The target is a peroxiredoxin family protein from Rhodospirillales.

Target sequence: MKETSRRRLSVVLFSGDYDRVHYSLAIASAAAAIDRPVSLFLTGNGLKLILDDFEGVPGWSLLGNSENGQSALKRDQEHHKNGICTIDATLKACVELNVKIYRCEMGIVIAGLNKKAFRDDLPLKSGGLSTFLSEAEKDGGQIIFI

Starting antibody Fv, with VH and VL each numbered sequentially: VH: QVQLQESGPGLVKPSETLSLTCTVSGFSVDEFSDHWVRQAPGKGLEWLGVIDLYGDTYYNTPFTSRLTISVDTSKNQFSLKLSSVTAADTAVYYCARTTTGTIAHWGQGTLVTVSS VL: EIVLTQSPDFQSVTPKEKVTITCRASQSVSTSLHWYQQKPDQSPKLLIKHASKLASGIPSRFSGSGSGTDFTLTINSLEAEDAATYYCQQSKSNRPTFGQGTKLEIK

Co-folded model of the target and the binder:
């Protein structure tokens, strides 16, 4: 009797808004926790999630404000107070759960970012949209765009 | 520019509490993970503890019963209290902050001598 | 606790020579290993982050390598200003630790 393989969840993260980035990690980590293969494709302002720290400030603090007007840093601190996993903790959980995290080369140009500005403490993969789409379609996989 | 400046008494009597303050300029103190590290004369660096940007504290195991790190956002400061000090606590004390796991920004350090 | 053991403790070196300092971790720290330089009466200064990435403003004669438990700091063509004590530090756990230090002196 053959086990049914789980379909891949492939997440395109284009938005740089804190709430959308945070929830993309929540979806990715949740899917990985139930043994789904997961790809997280960072492009556009979503690449701000993986910026290196600068002058002692987390790079992801440059994400856009939450819908309630709070800065990314303040909103993340509020989530912590309310028992909600923080953005960096959820990102690290994704890594621990073997979520494949891609840094889009075209997305770097779109966002006006420097290739040297990214943190190097994570197993990031480089790739373009064709690589991502090829992985995403295997075994009837699902794509979500955020 | 973010700058870190230690302040506090340079001389503390045995059995008393060593109390130091780090004043942060440039950014709010609660936007960082804030560390204390010390170095006894002629010895290596010893990490004491951290208060992170969420307010959680982690202490080096030998110090868990004696060490308190706290933040005062109204003064943009974070503090160290080390109780029941002995001569072994004589050291240069550094405040510092973390960038992606590295301790990249250090204060100038302040010598604290524990002596009668 | 993750213990970091550096080797050697002390080395007297001639300018222009290649110097190698090692750091061995008691358990794997992956690439979460960093190198610092400390000159007398100064605060430590970050040299190498994440095993091999040169920190901003650090001369290219400094390099780092390794992963897991064995790490190396290399100074290619030592200069007189490199006389200092060098420390490794791990950030794998939420309780960072430092190596005991390696003191370099100029002959």

All structures and binding changes here come from a computational model that evaluates predicted interfaces, and none is measured.

## Variant 1: VH position 31

Does VH p.Glu31Asp reduce the binder's affinity for the target?

Result: No, predicted affinity seems steady. Either residue at this CDR-H1 position rests against target Leu73, so shortening the acidic side chain appears to matter little. The starting design stays.

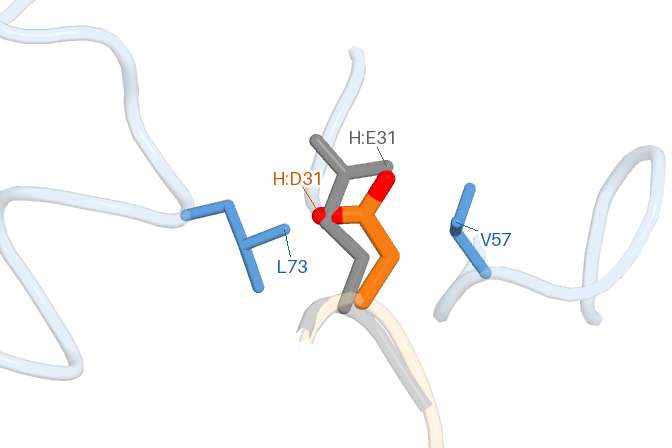
VH p.Glu31Asp beside target Val57 and Leu73, with the old side chain gray, the new one orange and target residues blue. These views use one predicted model apiece and draw its polar contacts as dashes; the text follows the consensus of the predictions, so the two can differ.

## Variant 2: VH positions 54 and 56

Up, down or flat: where does binding go after VH p.Tyr54Lys + p.Asp56Tyr?

Result: Far down, the model predicts. In CDR-H2, Tyr54 hydrogen-bonds to target Asp76 and lies against Asp76, Gln77, His80 and Thr86, while VH Asp56 hydrogen-bonds to target His80. The variant cannot be placed reliably on the target, and this test cannot separate the two substitutions. Neither is kept.

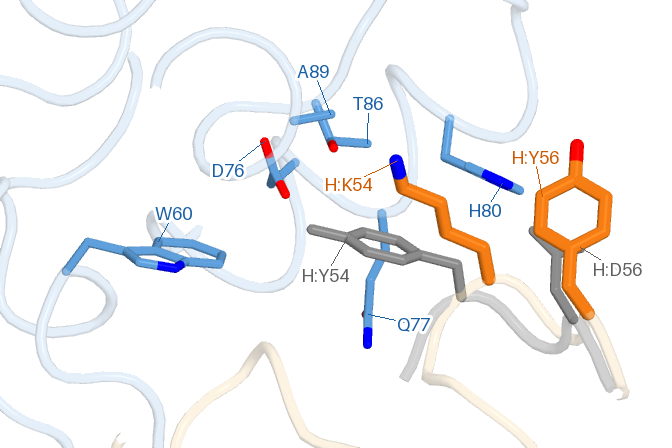
VH p.Tyr54Lys + p.Asp56Tyr overlaid on the earlier pose, with target Trp60, Asp76, Gln77, His80 and Thr86.

## Variant 3: VH position 32

If the binder carries VH p.Phe32Gln, does its binding get stronger?

Result: Yes, it is predicted to strengthen. Phe32 in CDR-H1 leans on target Gly56 and Val57. Glutamine gives up Val57 but keeps Gly56 and hydrogen-bonds to its backbone, suggesting that this loop suits a polar partner. The substitution is carried forward.

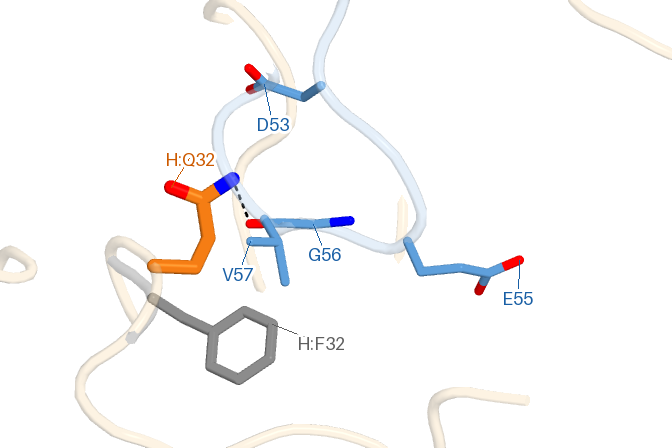
VH p.Phe32Gln with target Asp53, Glu55, Gly56 and Val57.

## Variant 4: VL position 50

Is VL p.His50Lys bad news for binding?

Result: Yes, predicted binding weakens. His50 in CDR-L2 sits against target Asp120 and Asp121, whereas lysine only forms a salt bridge with Asp120. Other contacts disappear too, including the bridge from VL Lys49 to target Asp52. These losses probably outweigh the new charge pair, and histidine stays.

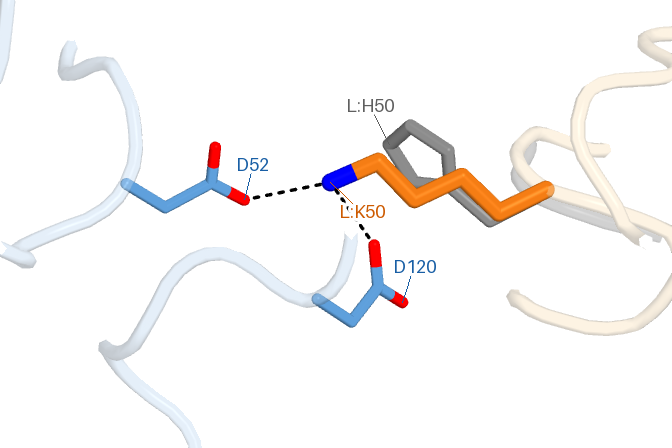
VL p.His50Lys with target Asp52 and Asp120, the old binder overlaid on the new pose.

## Variant 5: VH position 54

Is the VH p.Tyr54Thr variant a weaker or stronger partner for the target?

Result: Much weaker, by prediction. Replacing the tyrosine alone leaves no dependable binding pose. Threonine also has a hydroxyl, but is probably too short to reach target Asp76 or cover the surface that the ring does. Tyrosine is retained.

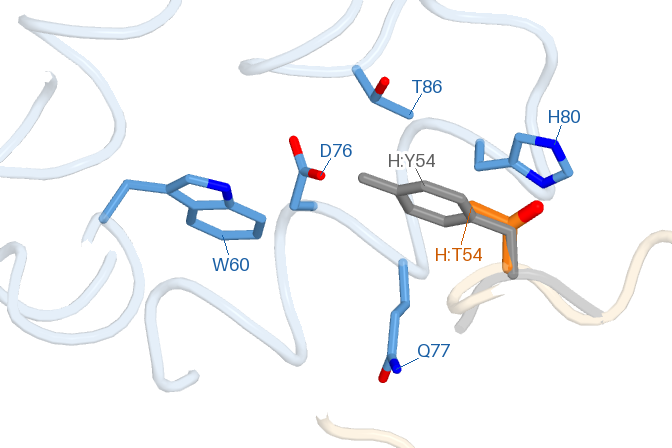
VH p.Tyr54Thr overlaid on the earlier pose, with target Trp60, Asp76, Gln77, His80 and Thr86.

## Variant 6: VL position 49

Does VL p.Lys49Thr reduce affinity?

Result: Yes, computed affinity seems to decrease. This framework lysine forms a salt bridge with target Asp52, while threonine only grazes target Asp120. VL Lys53 takes over the bridge, apparently without making up the loss, and VH Val2 and Thr100 each lose packing. Lysine stays.

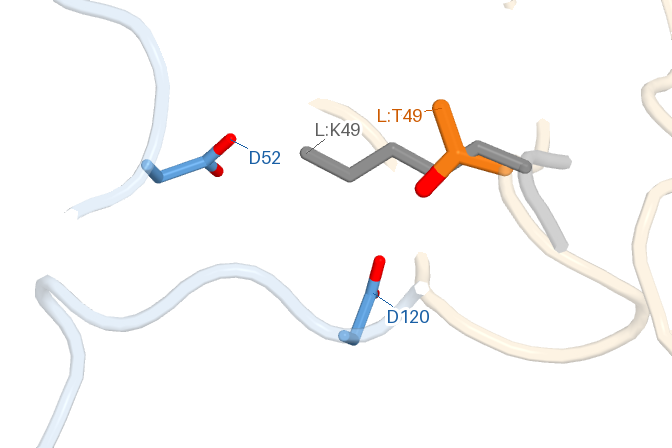
VL p.Lys49Thr with target Asp52 and Asp120.

## Variant 7: VH position 31

Is binding up, down or flat after VH p.Glu31Thr?

Result: Up, in the model. Glutamate rests on target Leu73, whereas threonine hydrogen-bonds to the backbone of target Gly56 and touches Val57. Nearby, VH Gln32 gains a hydrogen bond to target Asp53 and contact with Pro58. A small neutral residue may let CDR-H1 settle against this acidic loop better than glutamate or aspartate does. Threonine joins the best design so far.

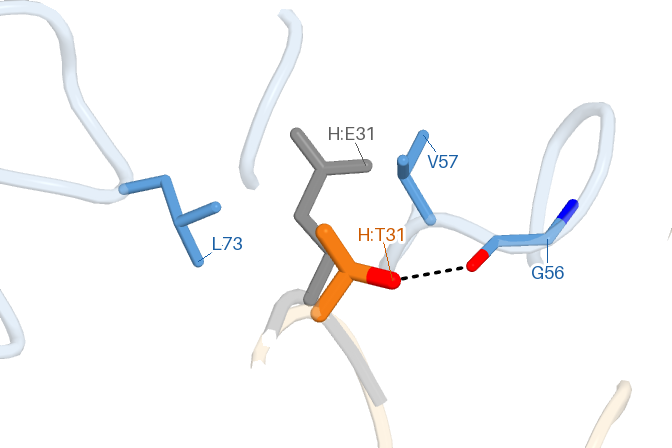
VH p.Glu31Thr with target Gly56, Val57 and Leu73.

## Variant 8: VH position 56

If the binder carries VH p.Asp56Asn, does it bind more strongly?

Result: No, it is expected to weaken instead. Both residues hydrogen-bond to target His80, so the contacts do not explain the drop. A charged acceptor may simply suit the histidine better. Aspartate remains.

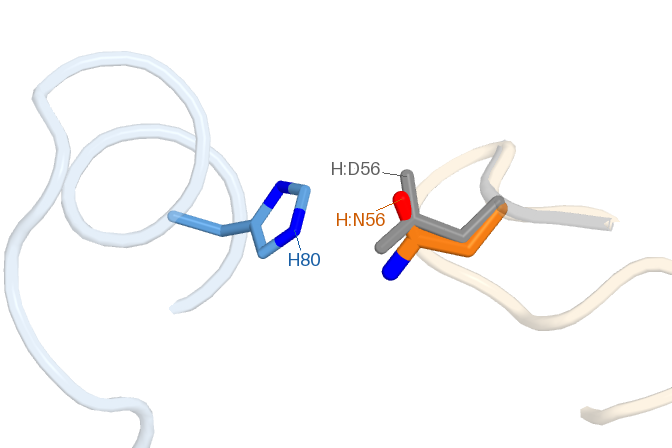
VH p.Asp56Asn with target His80.

## Variant 9: VH position 101

Does VH p.Gly101Ala spell bad news for binding?

Result: No, the prediction is good news. Glycine in CDR-H3 only brushes target Asp53, and alanine only brushes Asp121. Elsewhere, VH Val2 gains packing and a backbone hydrogen bond with target Glu55, so the benefit may be indirect, perhaps through loop shape. Alanine is kept.

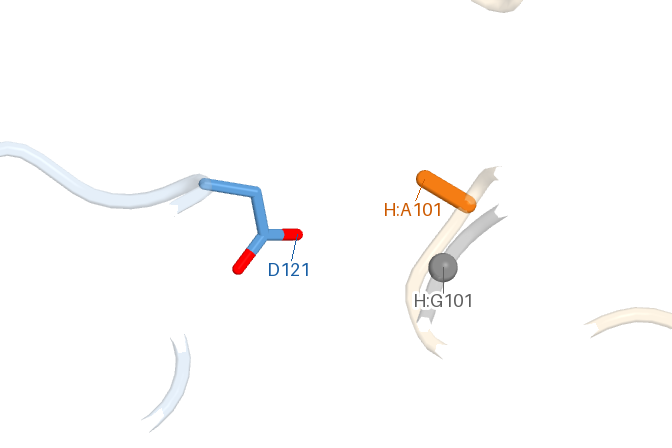
VH p.Gly101Ala with target Asp121.

## Variant 10: VL position 49

Does VL p.Lys49Ser make a weaker or stronger partner?

Result: Weaker, it appears from the model. In the best design so far, this lysine forms its salt bridge with target Asp120, which serine scarcely reaches. VL Lys53 picks up that bridge, but VH Val2 loses its contacts with target Glu55. As with threonine, a short neutral side chain seems a poor match for these aspartates, and lysine stays.

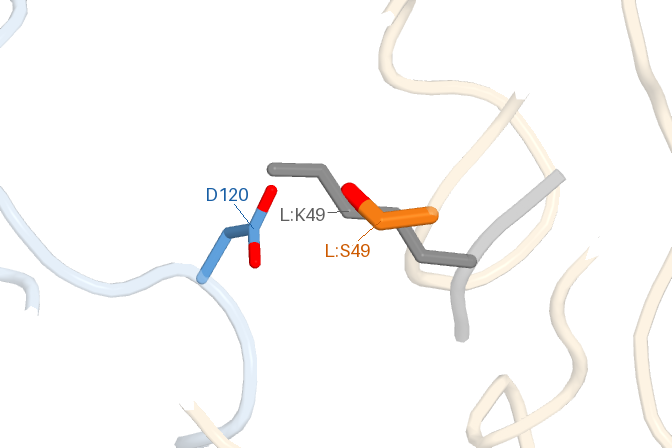
VL p.Lys49Ser with target Asp120.

## Variant 11: VH position 100

Does VH p.Thr100Ile lower affinity for the target?

Result: Yes, predicted affinity falls. Thr100 in CDR-H3 hydrogen-bonds to target Asp52 and the backbone of Asp53. Isoleucine loses these side-chain bonds, though it keeps a bond from its own backbone and touches target Asp52, Asp53, Arg119 and Asp121. Nonpolar bulk probably cannot replace a hydroxyl among so many charges. Threonine is retained.

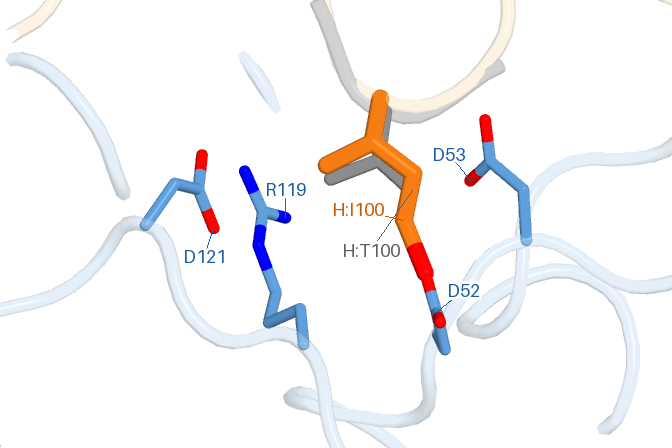
VH p.Thr100Ile with target Asp52, Asp53, Arg119 and Asp121.

## Variant 12: VH positions 27 and 99

Up, down or flat: how does binding respond to VH p.Phe27Lys + p.Thr99Lys?

Result: Up, as computed. In CDR-H1, Lys27 keeps phenylalanine's contacts with target Glu55 and Val57, drops Gly56 and adds a salt bridge to Glu55. In CDR-H3, Thr99 simply rests on target Asp53, while lysine also hydrogen-bonds to that residue's backbone and forms a salt bridge with target Asp52.

Among other shifts, VH Leu53 gains contact with target Trp60, and VH Thr31 loses its bond to target Gly56. Positive charge plausibly complements the acidic loop, but neither lysine can be credited alone. Both are carried forward.

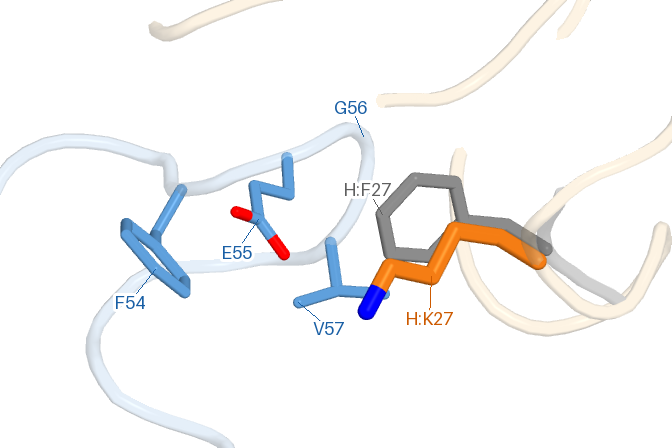
VH p.Phe27Lys with target Phe54, Glu55, Gly56 and Val57.

## Variant 13: VH position 53

With VH p.Leu53Asp, does binding get stronger?

Result: No, it is predicted to weaken sharply. This CDR-H2 leucine nestles against target Trp60, and its backbone hydrogen-bonds to target Gln77. With aspartate, the model finds no trustworthy arrangement, possibly because burying a charge beside tryptophan is costly. Leucine stays.

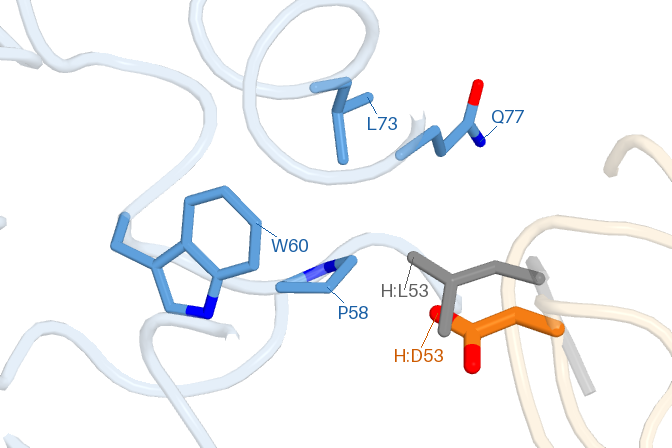
VH p.Leu53Asp with target Pro58, Trp60, Leu73 and Gln77.

## Variant 14: VH position 101

Is VH p.Ala101Gly bad news for the binder?

Result: No, predicted binding is about the same. Alanine's faint touch on target Asp121 goes, and glycine makes no lasting contact. Alanine's earlier advantage may depend on surroundings that now include two new lysines, though the contacts do not settle this. Alanine remains.

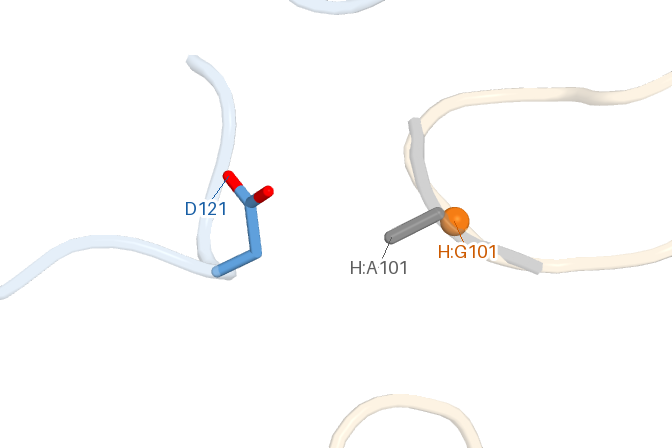
VH p.Ala101Gly with target Asp121.

## What this target wants

The best design overall carries VH p.Phe27Lys + p.Glu31Thr + p.Phe32Gln + p.Thr99Lys + p.Gly101Ala, with VL unchanged, and is predicted to bind far better than the start.

Final sequence: VH: QVQLQESGPGLVKPSETLSLTCTVSGKSVDTQSDHWVRQAPGKGLEWLGVIDLYGDTYYNTPFTSRLTISVDTSKNQFSLKLSSVTAADTAVYYCARTKTATIAHWGQGTLVTVSS VL: EIVLTQSPDFQSVTPKEKVTITCRASQSVSTSLHWYQQKPDQSPKLLIKHASKLASGIPSRFSGSGSGTDFTLTINSLEAEDAATYYCQQSKSNRPTFGQGTKLEIK

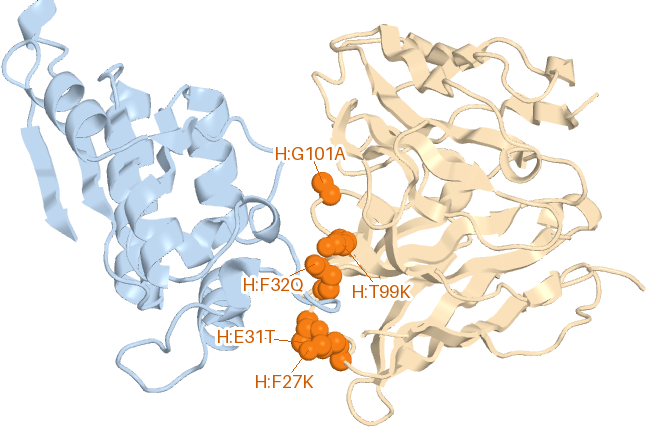
The final complex, with the target pale blue, the binder pale orange and side chains that differ from the start as orange spheres.

Against the target's helical surface around Trp60, Asp76, Gln77 and His80, the predictions favor a hydrophobic leucine at VH 53, an aromatic, hydrogen-bonding tyrosine at VH 54 and an acidic aspartate at VH 56.

Along the target's acidic loop from Asp52 to Pro58, they favor positive charge and hydrogen bonding: VH Lys27 and Lys99, tested only together, and neutral polar VH Thr31, Gln32 and Thr100. Beside target Asp120 and Asp121, they favor the long, charged VL Lys49 and the ring of VL His50. Alanine at VH 101 helps in one setting but seems dispensable in the final one.

The predictions argue most strongly against replacing VH Tyr54 with a small residue or making VH Leu53 acidic. They also disfavor neutralizing VH Asp56, trading the hydroxyl of VH Thr100 for nonpolar bulk, and putting short neutral residues at VL 49. Even on this acidic surface, positive charge depends on placement: lysine at VL 50 gains a salt bridge yet lowers predicted binding.